Binder design against a bacterial Rieske domain-containing protein

The target, a Rieske domain-containing protein from Bacteria, has this sequence: MSTGNMVDVARAGDLAPNRALKIEVESQDIALVRCDEGFFAIGNRCSHADVDLSEGEVEGCAIECWLHGSQFDLRTGEPLSLPALQPVPIYRVDVVGDGDDARVWIDPTPQLHSSSE

The starting design, a 90-residue minibinder, has this sequence: SEEEFWELHDEFTEEVKEEMEEKSLEFKRSFRKFIRELRRMVMEEPPATDERIRRLFERFMRRHGDEMTERMRRIFRRMLERQLRWVRRQ

All structures and binding outcomes here are computed predictions, not measurements.

1. Plainly put, does changing the binder's methionine 20 to phenylalanine, glutamate 21 to aspartate and lysine 28 to arginine help or harm binding? It is predicted to harm it. In the starting design, our template, Met20 and Glu21 on helix 1 rest against the target's Trp66 and Val51 respectively. Lys28 on helix 2 lies against the target's Trp66 and forms a salt bridge with its Glu55. The variant has no reliable bound structure, and no one replacement can be blamed.

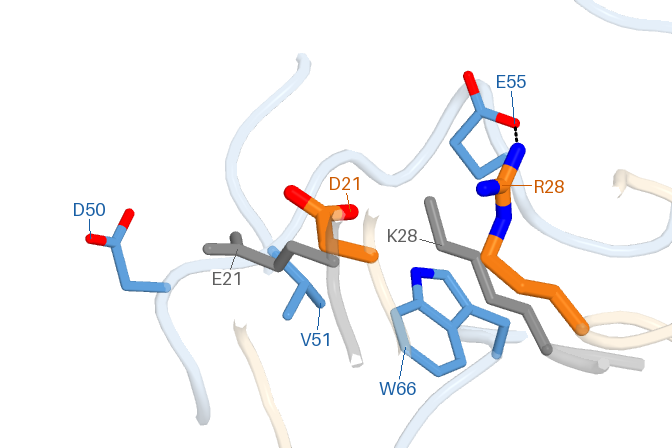
Lysine 28 to arginine and glutamate 21 to aspartate are shown near the target's Asp50, Val51, Glu55 and Trp66, with old side chains gray, new ones orange and target residues blue. Throughout, dashed lines are the polar contacts of just the one model drawn; some don't hold up in repeat predictions, and the text doesn't count them.

2. Should we worry that changing valine 16 to isoleucine might wreck binding? No, predicted binding stays about the same. Neither side chain at this helix 1 position keeps steady contact with the target, though the binder's His9 stops packing against the target's His68. The template keeps valine.

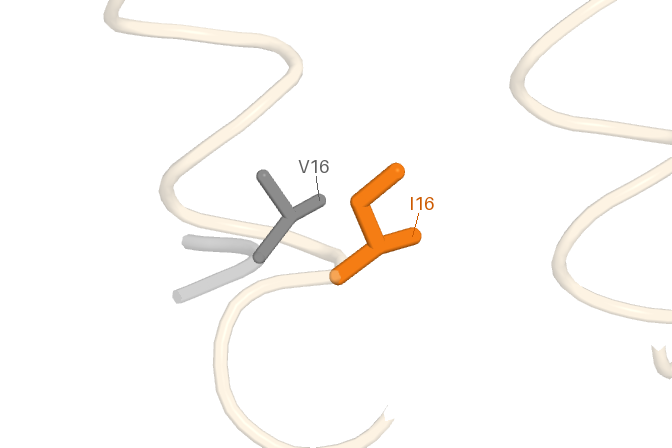
Valine 16 to isoleucine is shown, with no target residue near enough to draw.

3. May I ask whether threonine 13 to arginine, with leucine 25 to glutamine, is bad news for binding? Yes, binding is expected to weaken. The binder's Thr13 on helix 1 rests on the target's Leu67, and its Leu25 on helix 2 on the target's Glu55. The variant cannot be placed with confidence. A long, charged arginine may sit poorly beside leucine, but the glutamine could also be responsible.

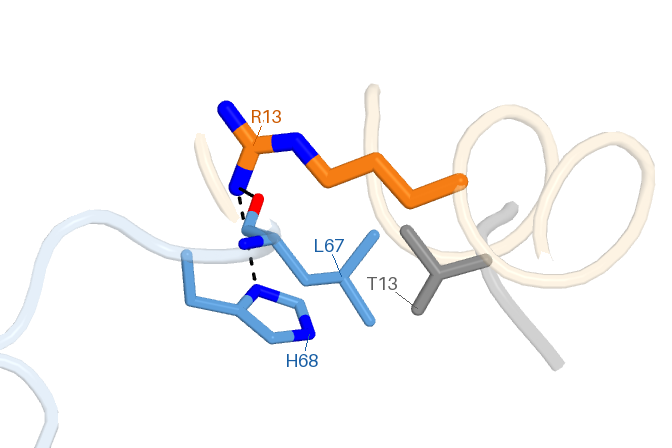
Threonine 13 to arginine is shown beside the target's Leu67 and His68.

4. Does changing glutamate 21 to phenylalanine and lysine 28 to tyrosine help or harm? The prediction is that it harms binding. Rings replace the side chains that meet the target's Val51, Glu55 and Trp66, and no dependable complex emerges. Tyrosine cannot supply the positive charge that pairs with Glu55, which may be part of the cost.

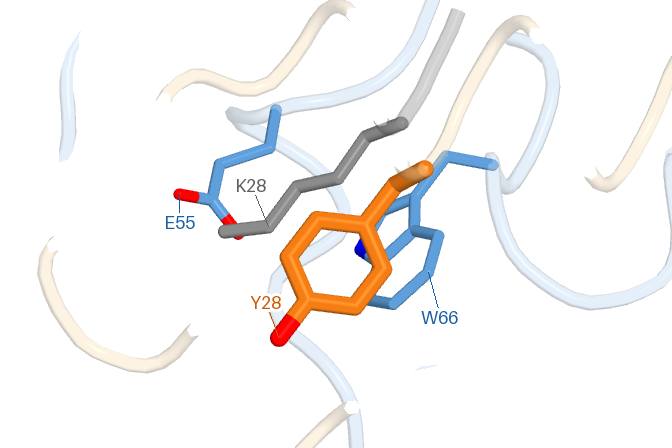
Lysine 28 to tyrosine is laid onto the earlier design's pose, beside the target's Glu55 and Trp66.

5. Is there reason to fear that arginine 36 to lysine ruins binding? No, it seems to leave modelled binding alone. Both side chains reach from helix 2 to form a salt bridge with the target's Glu64, so either positive group appears to serve. The template keeps arginine.

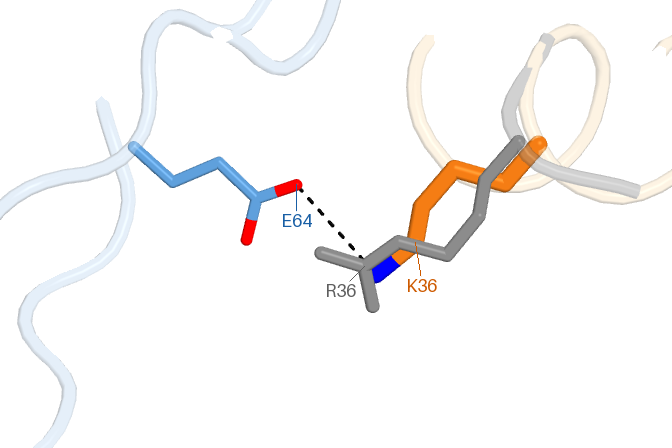
Arginine 36 to lysine is shown with the target's Glu64.

6. Would tryptophan 6 to tyrosine be bad news for binding? It is predicted to be neither good nor bad. The binder's Trp6, early in helix 1, lies against the target's His68 and Pro83, whereas tyrosine lies against Leu82 and Pro83. The smaller ring trades one neighbor for another, and the template is unchanged.

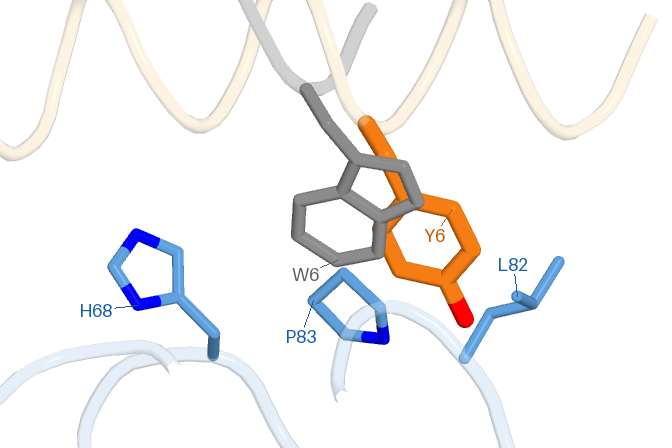
Tryptophan 6 to tyrosine is shown near the target's His68, Leu82 and Pro83.

7. In plain terms, does leucine 25 to isoleucine help or harm? Neither, really, according to the prediction. The two hydrophobic side chains are the same size and both lean on the target's Glu55, so the branching seems unimportant. Leucine stays.

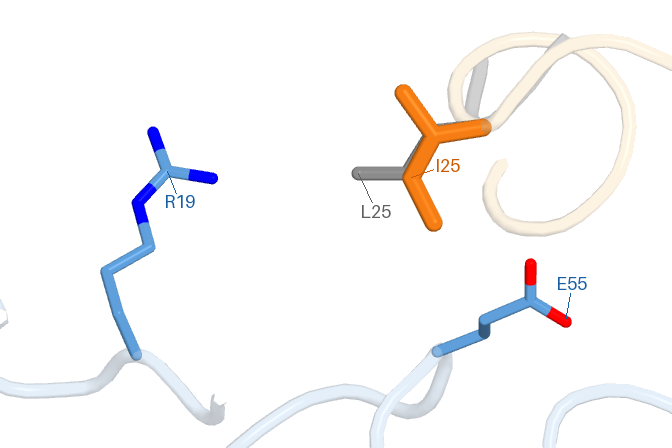
Leucine 25 to isoleucine is shown near the target's Arg19 and Glu55.

8. Should we worry about changing tryptophan 6 to phenylalanine? No, computed binding hardly moves. Like tyrosine, phenylalanine leaves the target's His68 for Leu82 and keeps Pro83. Elsewhere, the binder's Phe31 loses touch with the target's Trp66, while its Arg32 gives up the target's Glu57 and meets Gly69. Position 6 appears to accept any of these three rings, and tryptophan stays.

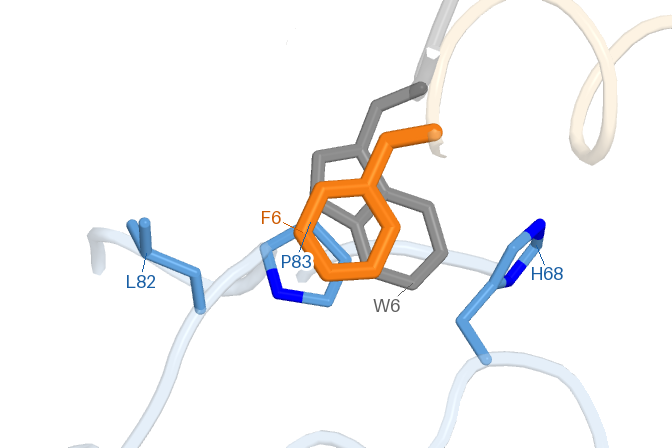
Tryptophan 6 to phenylalanine is shown near the target's His68, Leu82 and Pro83.

9. May I ask whether arginine 32 to alanine is bad news? No, it is very good news, with a large predicted gain. Arg32 on helix 2 forms salt bridges with the target's Glu57 and Glu64 and lies against its Trp66. Alanine loses both bridges but still touches Glu64 and Trp66, and its backbone now hydrogen-bonds to that of Trp66. The binder's Lys33 takes over the pairing with Glu57, and its Trp6 gains the target's Leu82, although its Asp10 loses a hydrogen bond to the target's His68. A small side chain probably lets the helix settle closer. This variant becomes the template.

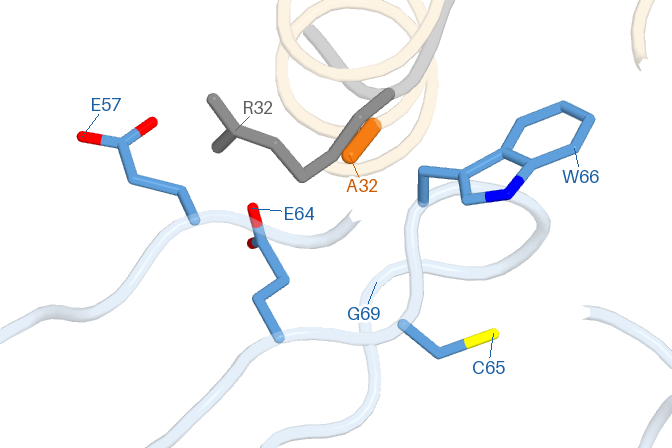
Arginine 32 to alanine is shown among the target's Glu57, Glu64, Cys65, Trp66 and Gly69.

10. Does changing glutamate 2 to tyrosine, leucine 25 to glutamate and arginine 77 to aspartate help or harm? It harms predicted binding greatly. In the template, the binder's Glu2 touches the target's Leu82, its Leu25 touches the target's Glu55, and its Arg77 on helix 4 has no lasting contact. The variant finds no trustworthy placement. Repulsion between the new Glu25 and Glu55 is plausible, but is not tested alone.

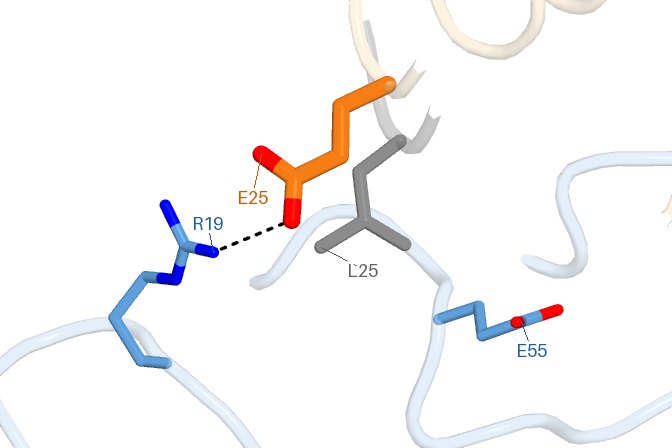
Leucine 25 to glutamate is shown near the target's Arg19 and Glu55.

11. Should we fear for binding on changing aspartate 10 to glycine, lysine 28 to glutamine and arginine 36 to phenylalanine? Yes, it is predicted to worsen sharply. These replacements remove the side chains that hydrogen-bond to the target's His48 and form salt bridges with its Glu55 and Glu64. Glycine can also loosen a helix. No convincing complex results, and the effects cannot be separated.

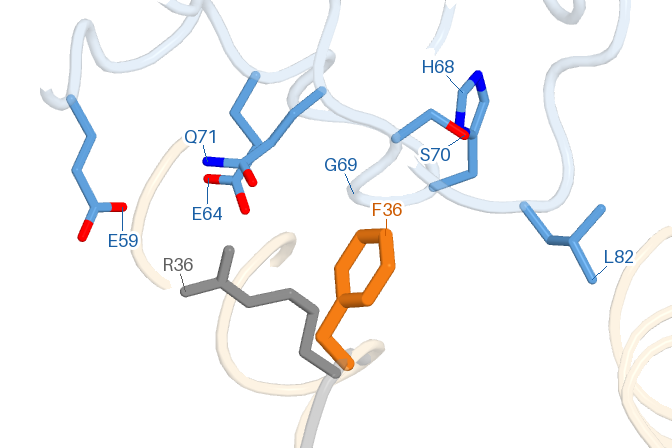
Arginine 36 to phenylalanine is laid onto the earlier design's pose, near the target's Glu59, Glu64, His68 and Gly69.

12. Might threonine 13 to glutamine be bad news? Yes, expected binding falls a long way. Threonine fits against the target's Leu67, but with glutamine the binder has no reliable position. This replacement stands alone and agrees with the arginine trial, suggesting that the spot has little room for a long, polar side chain.

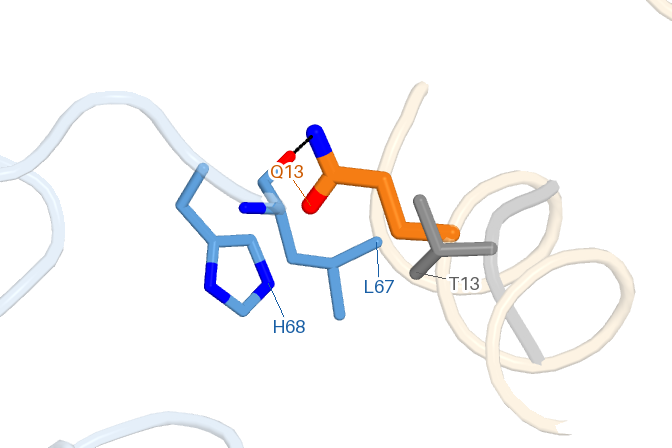
Threonine 13 to glutamine is shown beside the target's Leu67 and His68.

13. Put simply, does arginine 29 to tryptophan help or harm? It helps, the prediction says. Arg29 on helix 2 touches the target's Glu57 and hydrogen-bonds to the backbone of its Glu55, but sits near the like charge of its Arg19. Tryptophan keeps the first two contacts and spreads its ring against Arg19 and Gly56. Less repulsion and broader packing probably outweigh the loss of the backbone bond between the binder's Ala32 and the target's Trp66. Trp29 joins the template.

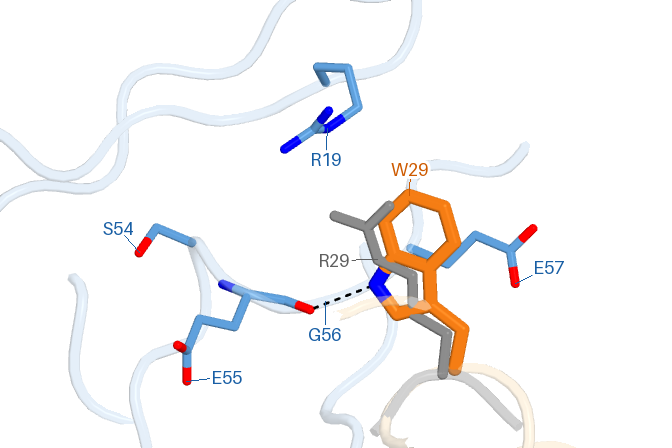
Arginine 29 to tryptophan is shown near the target's Arg19, Glu55, Gly56 and Glu57.

14. Should we worry that valine 16 to isoleucine, together with arginine 36 to lysine, might wreck binding? No, the pair is predicted to enhance it. Position 16 still has no steady target contact. Arg36 pairs with the target's Glu59 and Glu64, while lysine keeps only the Glu64 bridge and touches Gly69. The binder's Lys33 also gains a bridge to Glu64. Each replacement was neutral in the starting design, and the contacts do not clearly explain the gain. Both enter the template.

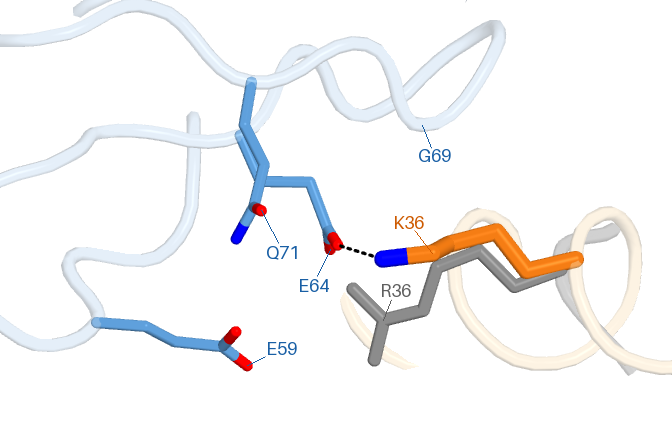
Arginine 36 to lysine is shown near the target's Glu59, Glu64, Gly69 and Gln71.

15. May I ask whether lysine 28 to tyrosine, phenylalanine 31 to tyrosine and lysine 36 to phenylalanine are bad news? Yes, modelled binding is much worse. Helix 2 loses the charges that pair with the target's Glu55 and Glu64, and the ring resting on the target's hydrophobic Leu67 gains a polar hydroxyl. Any of these could explain why no credible bound structure appears.

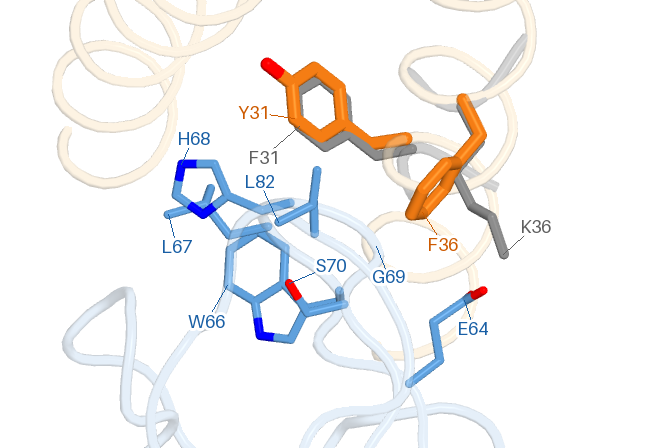
Lysine 36 to phenylalanine and phenylalanine 31 to tyrosine are laid onto the earlier design's pose, near the target's Glu64, Trp66, Leu67 and Gly69.

16. Does changing threonine 13, lysine 17 and glycine 65 all to alanine help or harm? It is predicted to help. Thr13 rests on the target's Leu67, and Lys17 meets its Val51 and Leu67 and hydrogen-bonds to the backbone of its Asp50. The two alanines only graze the target, but the binder's Ile16 now reaches Leu67. The binder's Glu21 loses contact with the target's Trp66, and its Ala32 and Lys33 with the target's Glu64. Position 65, on helix 3, makes no steady contact before or after. Smaller side chains may let helix 1 nestle in, or alanine may stabilize the helices; no single replacement earns the credit. All three join the template.

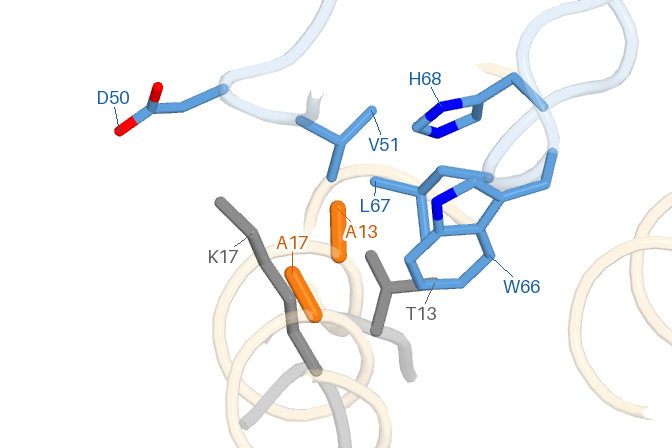
Lysine 17 to alanine and threonine 13 to alanine are shown near the target's Asp50, Val51, Trp66, Leu67 and His68.

17. Should we worry about aspartate 10 to glutamate, leucine 25 to glutamate and lysine 33 to arginine? Yes, binding is predicted to worsen. Asp10 hydrogen-bonds to the target's His48 and His68, but the longer glutamate keeps only His48. Position 25 trades packing on the target's Glu55 for a salt bridge with its Arg19. Lys33 pairs with the target's Glu57 and Glu59, arginine with Glu57 alone. The new bridge apparently fails to repay the losses, so the template stands.

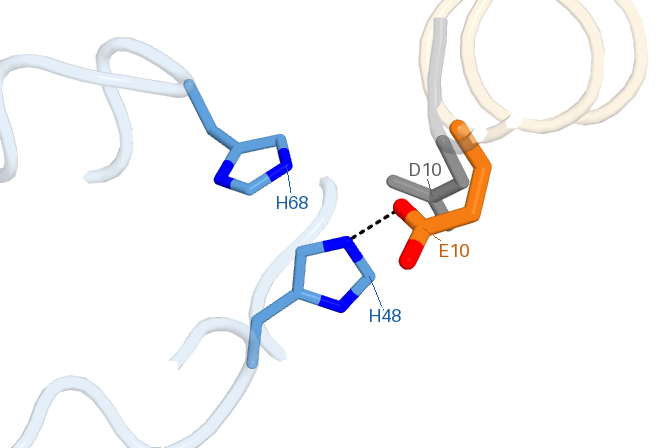
Aspartate 10 to glutamate is shown with the target's His48 and His68.

The best design comes from trial 16 and is predicted to bind far better than the start, with a confidently modelled interface. It carries Ala13, Ile16, Ala17, Trp29, Ala32, Lys36 and Ala65, and has this sequence: SEEEFWELHDEFAEEIAEEMEEKSLEFKWSFAKFIKELRRMVMEEPPATDERIRRLFERFMRRHADEMTERMRRIFRRMLERQLRWVRRQ

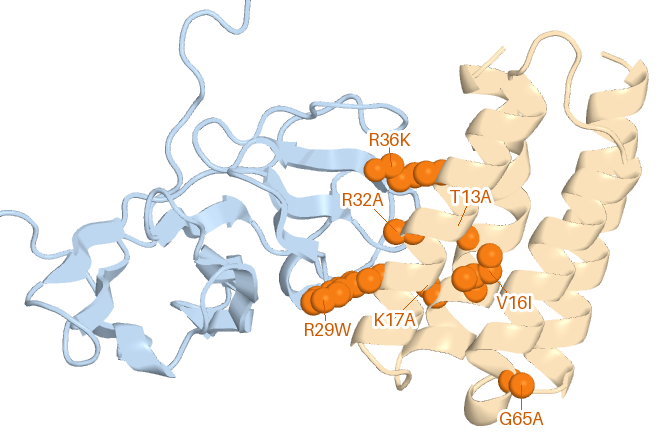
The whole final complex shows the target in pale blue, the binder in pale orange and the side chains that differ from the start as orange spheres.

For this target, the predictions favor hydrophobic cover for its Trp66 and Leu67, supplied by the binder's Ile16, Met20 and Phe31, with small side chains nearby. Alanine at binder position 32 gives the largest single gain, and alanines at 13 and 17 improve the design as part of a group. They also favor tryptophan at 29 over the target's Gly56 and Glu57, an aromatic ring at 6 against its Leu82 and Pro83, and leucine or isoleucine at 25 beside its Glu55.

Around these, the favored design keeps Asp10 for the target's His48 and His68, and lysines at 28, 33 and 36 for its Glu55, Glu57, Glu59 and Glu64. The predictions argue against arginine at 32, positive charge at 29 beside the target's Arg19, and long polar side chains at 13. Replacing Asp10 or Lys28, putting a polar residue at 25 or removing the charge at 36 also looks risky, though these changes are only ever tested alongside others.